Mutating a nanobody against a DUF559 domain-containing protein

The target was a DUF559 domain-containing protein from Pseudomonadota.

Target sequence: MSGADGRGWTPRALIARARGLRGAGTDAEARLWAALRRDALGARFRRQHPVPPYVVDFACVEALVIVEVDGGQHGGARDARRDAALSAAGWLVLRYWNNDVLGNLEGVLEDISRHLRERLGRDFR

Starting nanobody sequence: QLQLVESGGGLVQAGGSMRLSCAASRNIYDYAMGWHRQAPGKQRELVAKISYTLTTYADSVKGRFTISRDNTKNTVYLQMNSLKVEDTAVYYCAAREFLDDEVYWGQGTQVTVSS

The predicted pose of the binder on its target:
Amino acid sequence: MSGADGRGWTPRALIARARGLRGAGTDAEARLWAALRRDALGARFRRQHPVPPYVVDFACVEALVIVEVDGGQHGGARDARRDAALSAAGWLVLRYWNNDVLGNLEGVLEDISRHLRERLGRDFR
Amino acid sequence: QLQLVESGGGLVQAGGSMRLSCAASRNIYDYAMGWHRQAPGKQRELVAKISYTLTTYADSVKGRFTISRDNTKNTVYLQMNSLKVEDTAVYYCAAREFLDDEVYWGQGTQVTVSS
């Protein structure tokens, strides 16, 4: 409910700061997996899936969709090279900030579902 | 310190299109980026935001505006289609590094939509 209130970029206060970056990343990954598992979005996701030489957070092999949860640290160049390599191999890489997963899970899931629909040509409700 | 410079504003007729650009002074990969606007006599409002893949939009612009980014050019865009007189405002680019409270703002670019 709180996500569209227009204050936008006011501190999300409380949860992410209290948990620390590493802890928040772990919580966000677990929260997203709980929402993806058992074909909840109408497509099969696998957790910690190898796409050599990488291991990705979540993969839907049918759609060639990868979902990554990221804590937002100053390491983006490595992530950009990894994402480019995965894209060159045919994967669509969707990356979400851990605090968006924790604070706007519905929006993240809707975005994933939209991309799945586009890749597979079907409704994923 | 991150600096943001907006461009692309101006005068456009209702129903028209316009693309705003926001050039950042350094790499923006680890920033949430957004566009806000402020019309005369109104409070500044979020128009669109992008953080990694996720985009969000104010209800008043959904379906008409698209935010995008090009990390290789350190640039964020706002494509505005089907413009309305009500879209007239100063548009500001904003950036916040993930898990940081500080927001960096550009100086703004005027968009004026005439009927």
């Amino acid at each position: 409910m709180s996500g569209a209130d227009g204050r936008g970029w006011t501190p999300r206060a409380l949860i992410a700061r209290a948990r620390g970056l590493r802890g928040a990343g772990t919580d966000a990954e677990a929260r997203l997996w709980a929402a993806l598992r058992r074909d909840a979005l109408g497509a099969r996701f696998r957790r910690q899936h190898p796409v050599p030489p990488y291991v990705v957070d979540f993969a839907c092999v049918e759609a060639l969709v990868i979902v990554e949860v990221d804590g937002g640290q100053h390491g983006g160049a490595r992530d950009a090279r990894r994402d480019a390599a995965l894209s060159a191999a045919g994967w669509l890489v969707l990356r979400y900030w851990n605090n968006d997963v924790l604070g706007n899970l519905e929006g993240v899931l809707e975005d994933i579902s939209r991309h799945l629909r586009e890749r597979l040509g079907r409704d994923f409700r | 310190q991150l600096q943001l410079v907006e461009s692309g504003g101006g005068l456009v007729q209702a129903g028209g299109s316009m693309r705003l650009s926001c050039a950042a002074s350094r790499n923006i990969y680890d920033y949430a980026m957004g566009w806000h606007r402020q019309a005369p006599g109104k409070q500044r409002e979020l128009v669109a935001k992008i953080s990694y893949t996720l985009t969000t939009y104010a209800d008043s612009v959904k379906g008409r505006f698209t935010i995008s980014r090009d990390n290789t050019k350190n640039t964020v865009y706002l494509q505005m289609n089907s413009l309305k007189v009500e879209d007239t405002a100063v548009y500001y680019c904003a950036a916040r590094e993930f898990l940081d409270d500080e927001v960096y703002w550009g100086q703004g670019t005027q968009v004026t939509v005439s009927s």

Nothing was measured at the bench; all structures and effects on binding are computed predictions.

The first variant changed the nanobody's D to Y at position 30 and T to L at position 53, and was predicted to destabilize the complex severely. In the starting design, D30 in CDR1 only grazed the target around G72 to G76. T53 in CDR2 lay along the target's L94–Y96 strand and hydrogen-bonded to its R95 backbone. The variant could not be placed reliably, so neither mutation could be singled out.

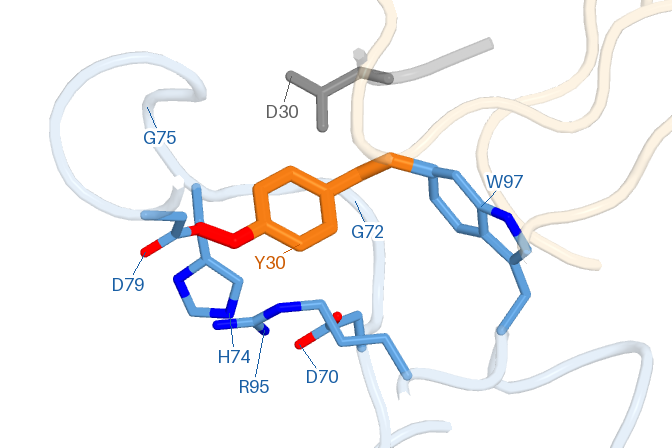
D to Y at position 30 near target G72, H74 and W97, with the old side chain gray, the new one orange and target residues blue. Only one of the repeated predictions is pictured each time, with dashes for its possible hydrogen bonds; the description keeps to bonds found in a majority of the models.

Next came A to K at position 32 with R to K at position 96, a pair expected to make little difference. Both original residues rested against target W9, and neither lysine did, while binder D30 gained a hydrogen bond to the backbone of target G76. These W9 contacts may have contributed little. The starting design remained the current lead.

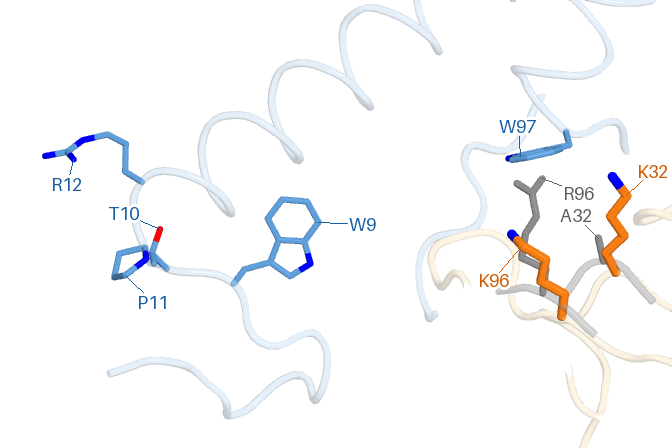
R to K at position 96 and A to K at position 32, with target W9, P11, R12 and W97.

Y to W at position 52, together with E to D at position 97, was computed to be unfavorable. Binder Y52 had sat against target R95, Y96 and W97 while hydrogen-bonding to target D70. Tryptophan kept the packing but lost that bond, and the nanobody shifted. Binder position 97 made no lasting contact either way, which pointed to the lost bond as a likely cost.

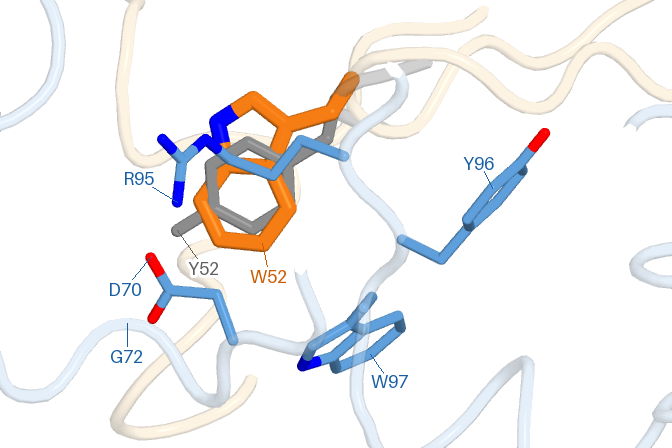
Y to W at position 52, among target D70, R95, Y96 and W97.

A variant with L to P at position 54 and T to I at position 56 was expected to be a much weaker binder. Binder L54 had nestled among target Y96, D100, V108 and D111, whereas T56 only brushed target N104. No dependable arrangement emerged. Proline may have removed useful hydrophobic packing or distorted CDR2.

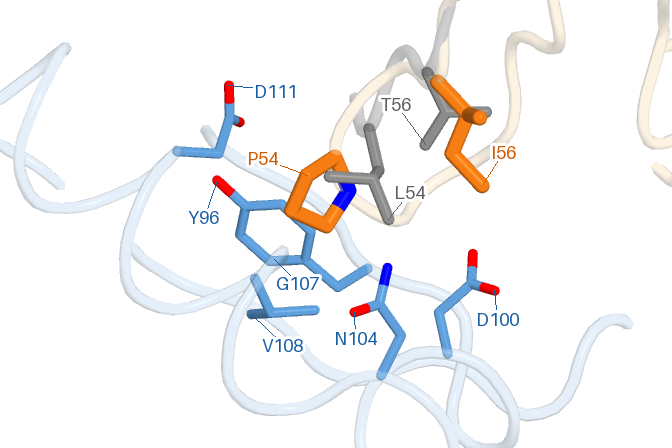
L to P at position 54 and T to I at position 56, overlaid on the earlier pose beside target Y96, N104 and V108.

Combining Y to T at position 29, Y to H at position 52 and F to M at position 98 was expected to hurt badly. Besides altering the partner of target D70, this removed binder Y29, which hydrogen-bonded to target R95, and binder F98, which lay against target G72 and W97. The variant's placement was too uncertain to apportion the damage.

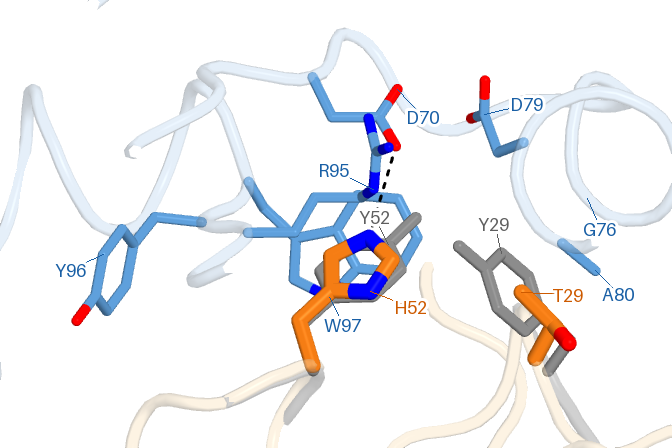
Y to H at position 52 and Y to T at position 29, with target D70, D79, R95 and W97.

Combining G to M at position 34, Y to H at position 52 and F to Y at position 98 was predicted to stabilize the complex, and this variant became the current lead. Binder H52 preserved the hydrogen bond to target D70 with a smaller ring. Y98 kept the packing against target G72 and W97 and added a hydrogen bond to the backbone of target N99, as its new hydroxyl would allow. M34 had no lasting contact. The nanobody shifted, bringing its D30 and S51 onto target W97 and taking its A32, K49 and A94 off target W9. The new bond was a plausible contributor, but no mutation was tested alone.

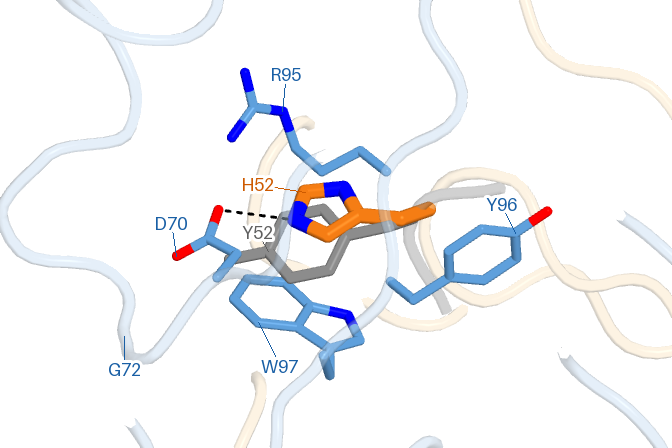
Y to H at position 52, beside target D70, R95 and W97.

On that background, E to L at position 97 and V to I at position 103 left predicted binding about the same. Neither CDR3 position held a persistent contact before or after, so the added hydrophobic surface apparently had nothing to meet. The mutations were not kept.

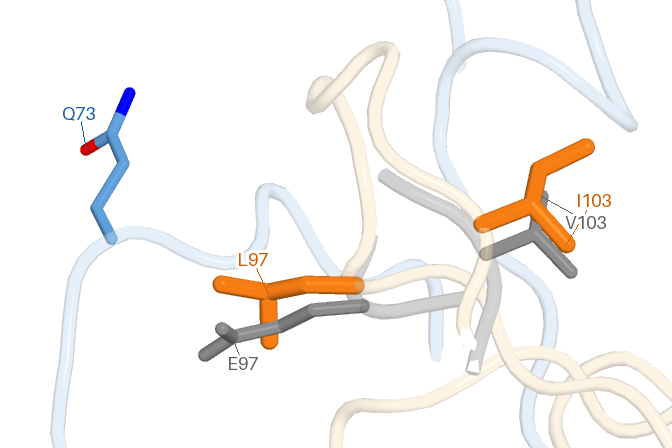
E to L at position 97 and V to I at position 103, with target Q73.

H to W at position 52 plus D to W at position 100 was computed to be strongly unfavorable. Binder D100 had made no stable contact, whereas H52 bonded to target D70. No reliable structure resulted, but the earlier tryptophan at position 52 had lost that bond, and the same may have happened here.

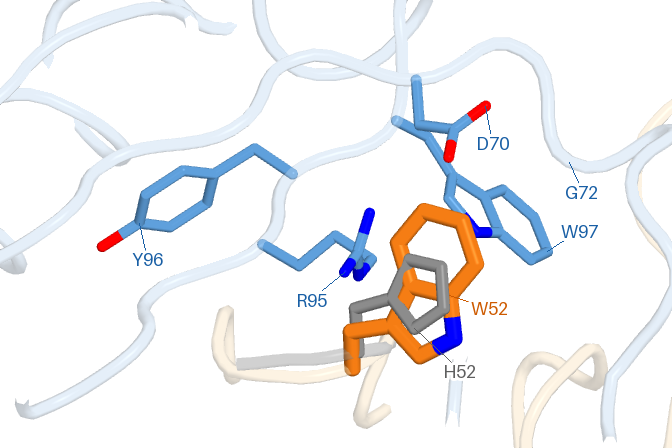
H to W at position 52, with target D70, G72, R95 and W97.

With T to N at position 53 and D to E at position 100, the nanobody was expected to be a stronger binder, and both mutations were carried forward. Like threonine, N53 hydrogen-bonded to the backbone of target R95 and lay against target L94 and Y96, although it no longer packed against R95. Neighboring L54 traded target D111 for G107, and binder E100 stayed free of lasting contacts. A small polar side chain seems suited to an exposed strand edge, but these modest changes did not clearly explain the gain.

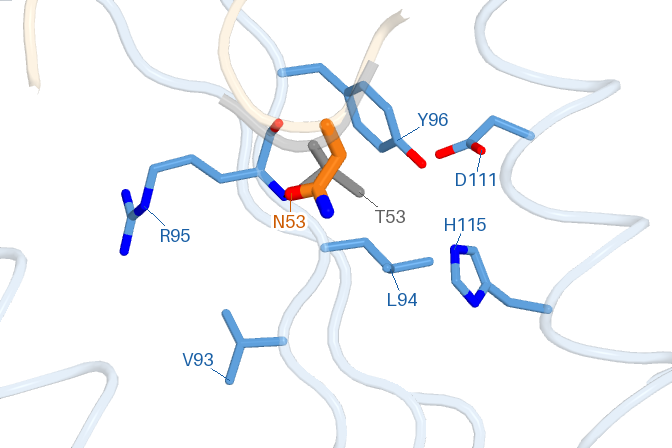
T to N at position 53, along target V93, L94, R95 and Y96.

Mutating T to M at position 56 and Y to F at position 98 was predicted to destabilize the complex greatly. Binder F98 still reached target W97 and also met G71 and G72, but it lost both the packing and the hydrogen bond with target N99. Position 56 gave up only a glancing contact with target N104. The missing hydroxyl was therefore the likelier cause, though the methionine could not be excluded.

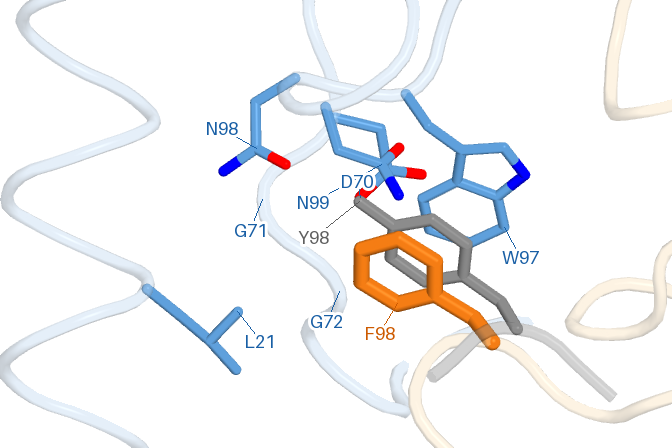
Y to F at position 98, with target G71, G72, W97 and N99.

The pairing of S to T at position 51 with L to N at position 54 was expected to hurt a great deal. Binder S51 had hydrogen-bonded to target W97 and D100, and L54 had covered target Y96, G107 and V108. With no trustworthy pose, one could only infer that an amide suited this largely nonpolar patch poorly, or that threonine's extra methyl crowded the serine's site.

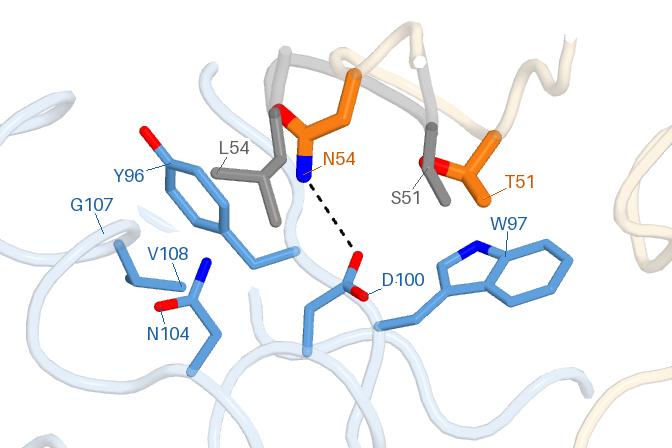
L to N at position 54 and S to T at position 51, near target Y96, W97, D100 and V108.

D to V at position 30 and H to W at position 52 gave what was expected to be a far weaker binder. Both original residues touched target W97, and the variant found no convincing placement. Tryptophan at position 52 had now fared poorly with different companion mutations, suggesting that its bulky ring was a poor partner for target D70.

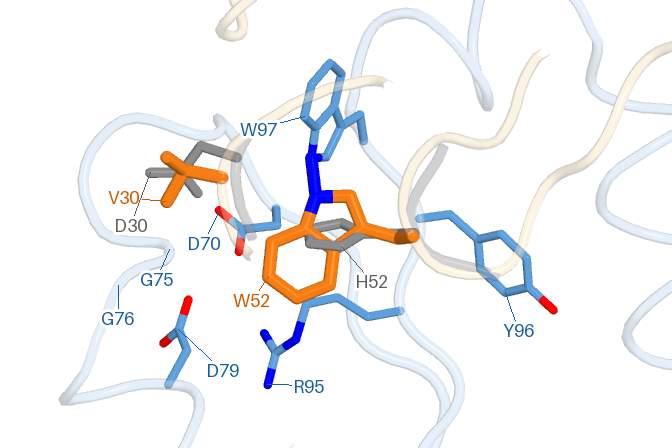
H to W at position 52 and D to V at position 30, with target D70, G76, R95 and W97.

D to S at position 30 and A to I at position 32 were computed to be favorable together, and this variant became the current lead. Binder S30 kept the contact with target W97, and I32 just reached the same ring, which alanine had not. Removing a negative charge near the target's acidic D70 and D79 may have helped, as may the added nonpolar bulk, but the contacts changed too little to say.

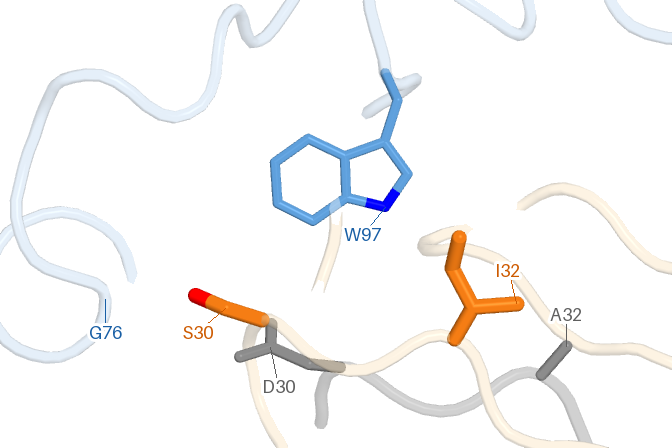
D to S at position 30 and A to I at position 32, beside target G76 and W97.

Changing H to M at position 52 and Y to I at position 98 was predicted to destabilize the complex sharply. Both new side chains still touched target W97, but methionine lost the hydrogen bond to target D70, and isoleucine lost target G72 and N99. Binder Y29 also exchanged its bonds with target D83 and R95 for one with D79. Hydrophobic packing alone apparently could not replace rings that also made polar contacts.

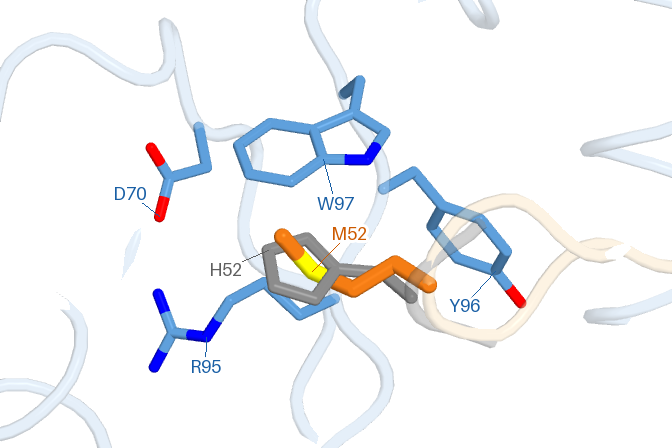
H to M at position 52, among target D70, R95, Y96 and W97.

Another variant carried H to L at position 52, L to F at position 54 and Y to T at position 98, and was expected to bind much more weakly. Its pose was unresolved. Leucine has no side-chain donor for target D70, and threonine was probably too short to reach target N99, so the phenylalanine could not be judged separately.

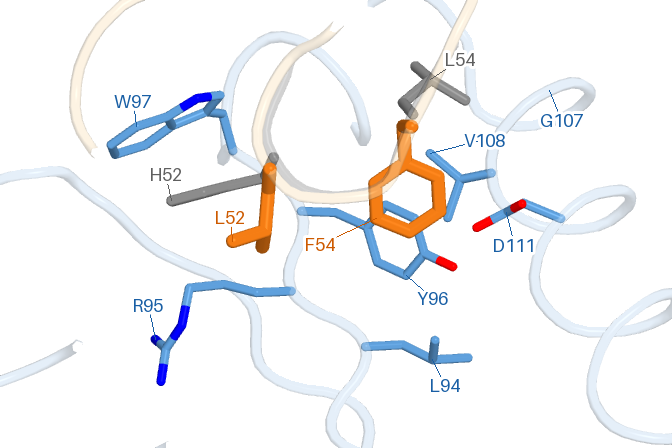
L to F at position 54 and H to L at position 52, overlaid on the earlier pose with target R95, Y96, W97 and V108.

T to K at position 55 with L to F at position 99 was expected to hurt. Binder L99 had leaned on target L21 and made a backbone hydrogen bond to target R17. Phenylalanine kept L21 and reached target G72 but lost the bond, perhaps because the larger ring displaced the loop. Position 55 had no persistent contact in either form.

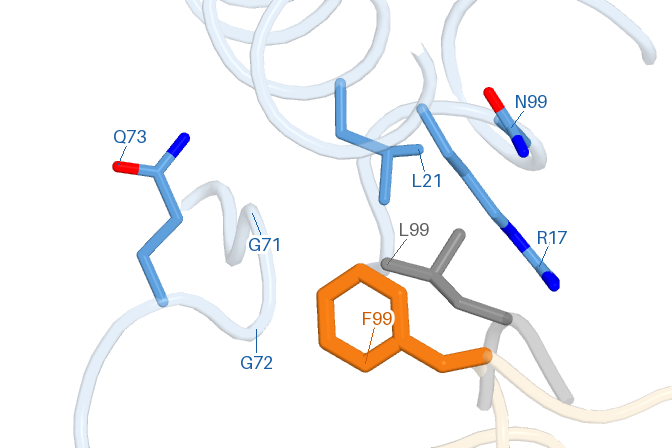
L to F at position 99, near target R17, L21 and G72.

Together, N to Y at position 53, Y to D at position 98 and D to S at position 101 were computed to be highly unfavorable. No credible complex was obtained. Binder D101 had not been engaging the target, so suspicion fell on the bulky ring introduced beside the target's L94–Y96 strand and on the ring removed from target W97 and N99.

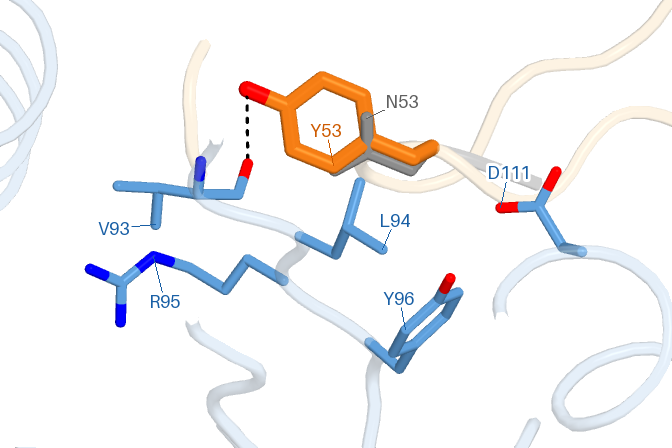
N to Y at position 53, alongside target L94, R95 and Y96.

Introducing H to Y at position 52 and N to H at position 53 was predicted to destabilize the complex markedly. Binder Y52 made the same contacts as histidine, including the bond to target D70. H53 hydrogen-bonded to the backbone of target V93 and R95, but the direct backbone-to-backbone bond with R95 disappeared, and binder Y29 lost its own bond to that arginine. The larger residues may have pried CDR2 out of its close fit with the strand.

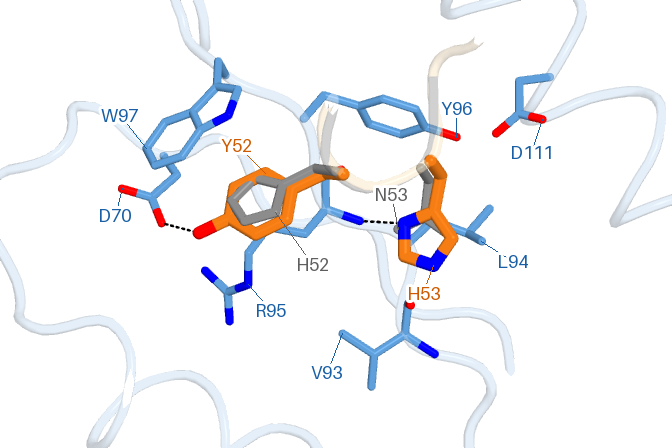
H to Y at position 52 and N to H at position 53, with target D70, V93, R95 and Y96.

Y to N at position 29 and L to M at position 54 yielded a variant expected to be a weaker binder, so the current lead stood. Methionine met the same target residues as leucine. Asparagine touched and hydrogen-bonded to target G76 but gave up tyrosine's packing with target D79 and A80 and its bonds to D83 and R95, while binder S30 came off target W97. The shorter reach at position 29 seemed the likelier explanation.

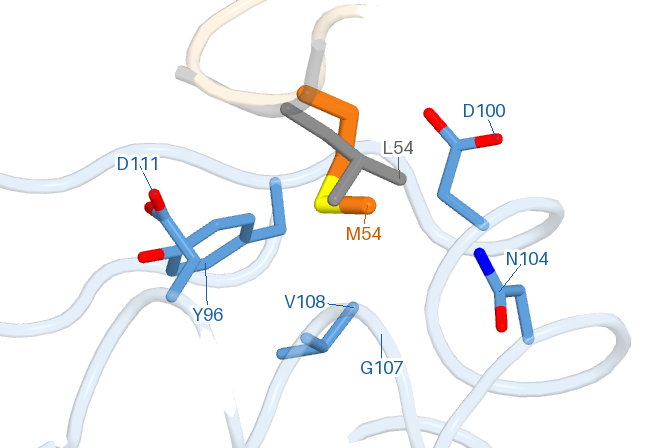
L to M at position 54, among target Y96, D100, G107 and V108.

The best design overall thus carried D to S at position 30, A to I at position 32, G to M at position 34, Y to H at position 52, T to N at position 53, F to Y at position 98 and D to E at position 100. It was expected to be a far stronger binder than the starting nanobody, and its interface was modelled with confidence.

Final nanobody sequence: QLQLVESGGGLVQAGGSMRLSCAASRNIYSYIMMWHRQAPGKQRELVAKISHNLTTYADSVKGRFTISRDNTKNTVYLQMNSLKVEDTAVYYCAAREYLEDEVYWGQGTQVTVSS

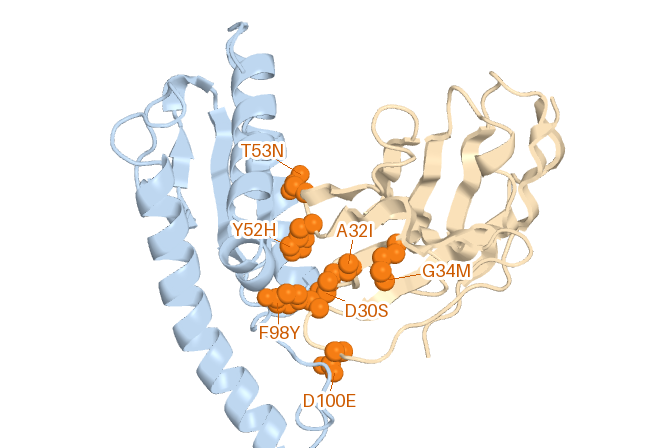
The whole final complex, with the target pale blue, the nanobody pale orange and side chains that differ from the start as orange spheres.

The predictions favored a binder whose CDR2 fitted closely along the target's L94–W97 strand. That meant a compact hydrogen-bonding ring at position 52, with histidine facing target D70, and a small polar residue such as asparagine at position 53 that preserved backbone pairing with target R95. On either side, binder S51 bonded to target D100, and a hydrophobic leucine at position 54 covered target Y96 and V108.

Around this core, the predictions favored tyrosines that both packed and hydrogen-bonded, with binder Y29 reaching target D83 and R95, and binder Y98 spanning target W97 and N99. A small serine at position 30 sat comfortably against target W97, and leucine at position 99 kept the contacts with target R17 and L21. The early packing on target W9 appeared dispensable. The changes to avoid, all inferred from mutations made in combination, were tryptophan or purely nonpolar residues at position 52, bulky residues at 53, proline or asparagine at 54, phenylalanine at 99, and the loss of either tyrosine.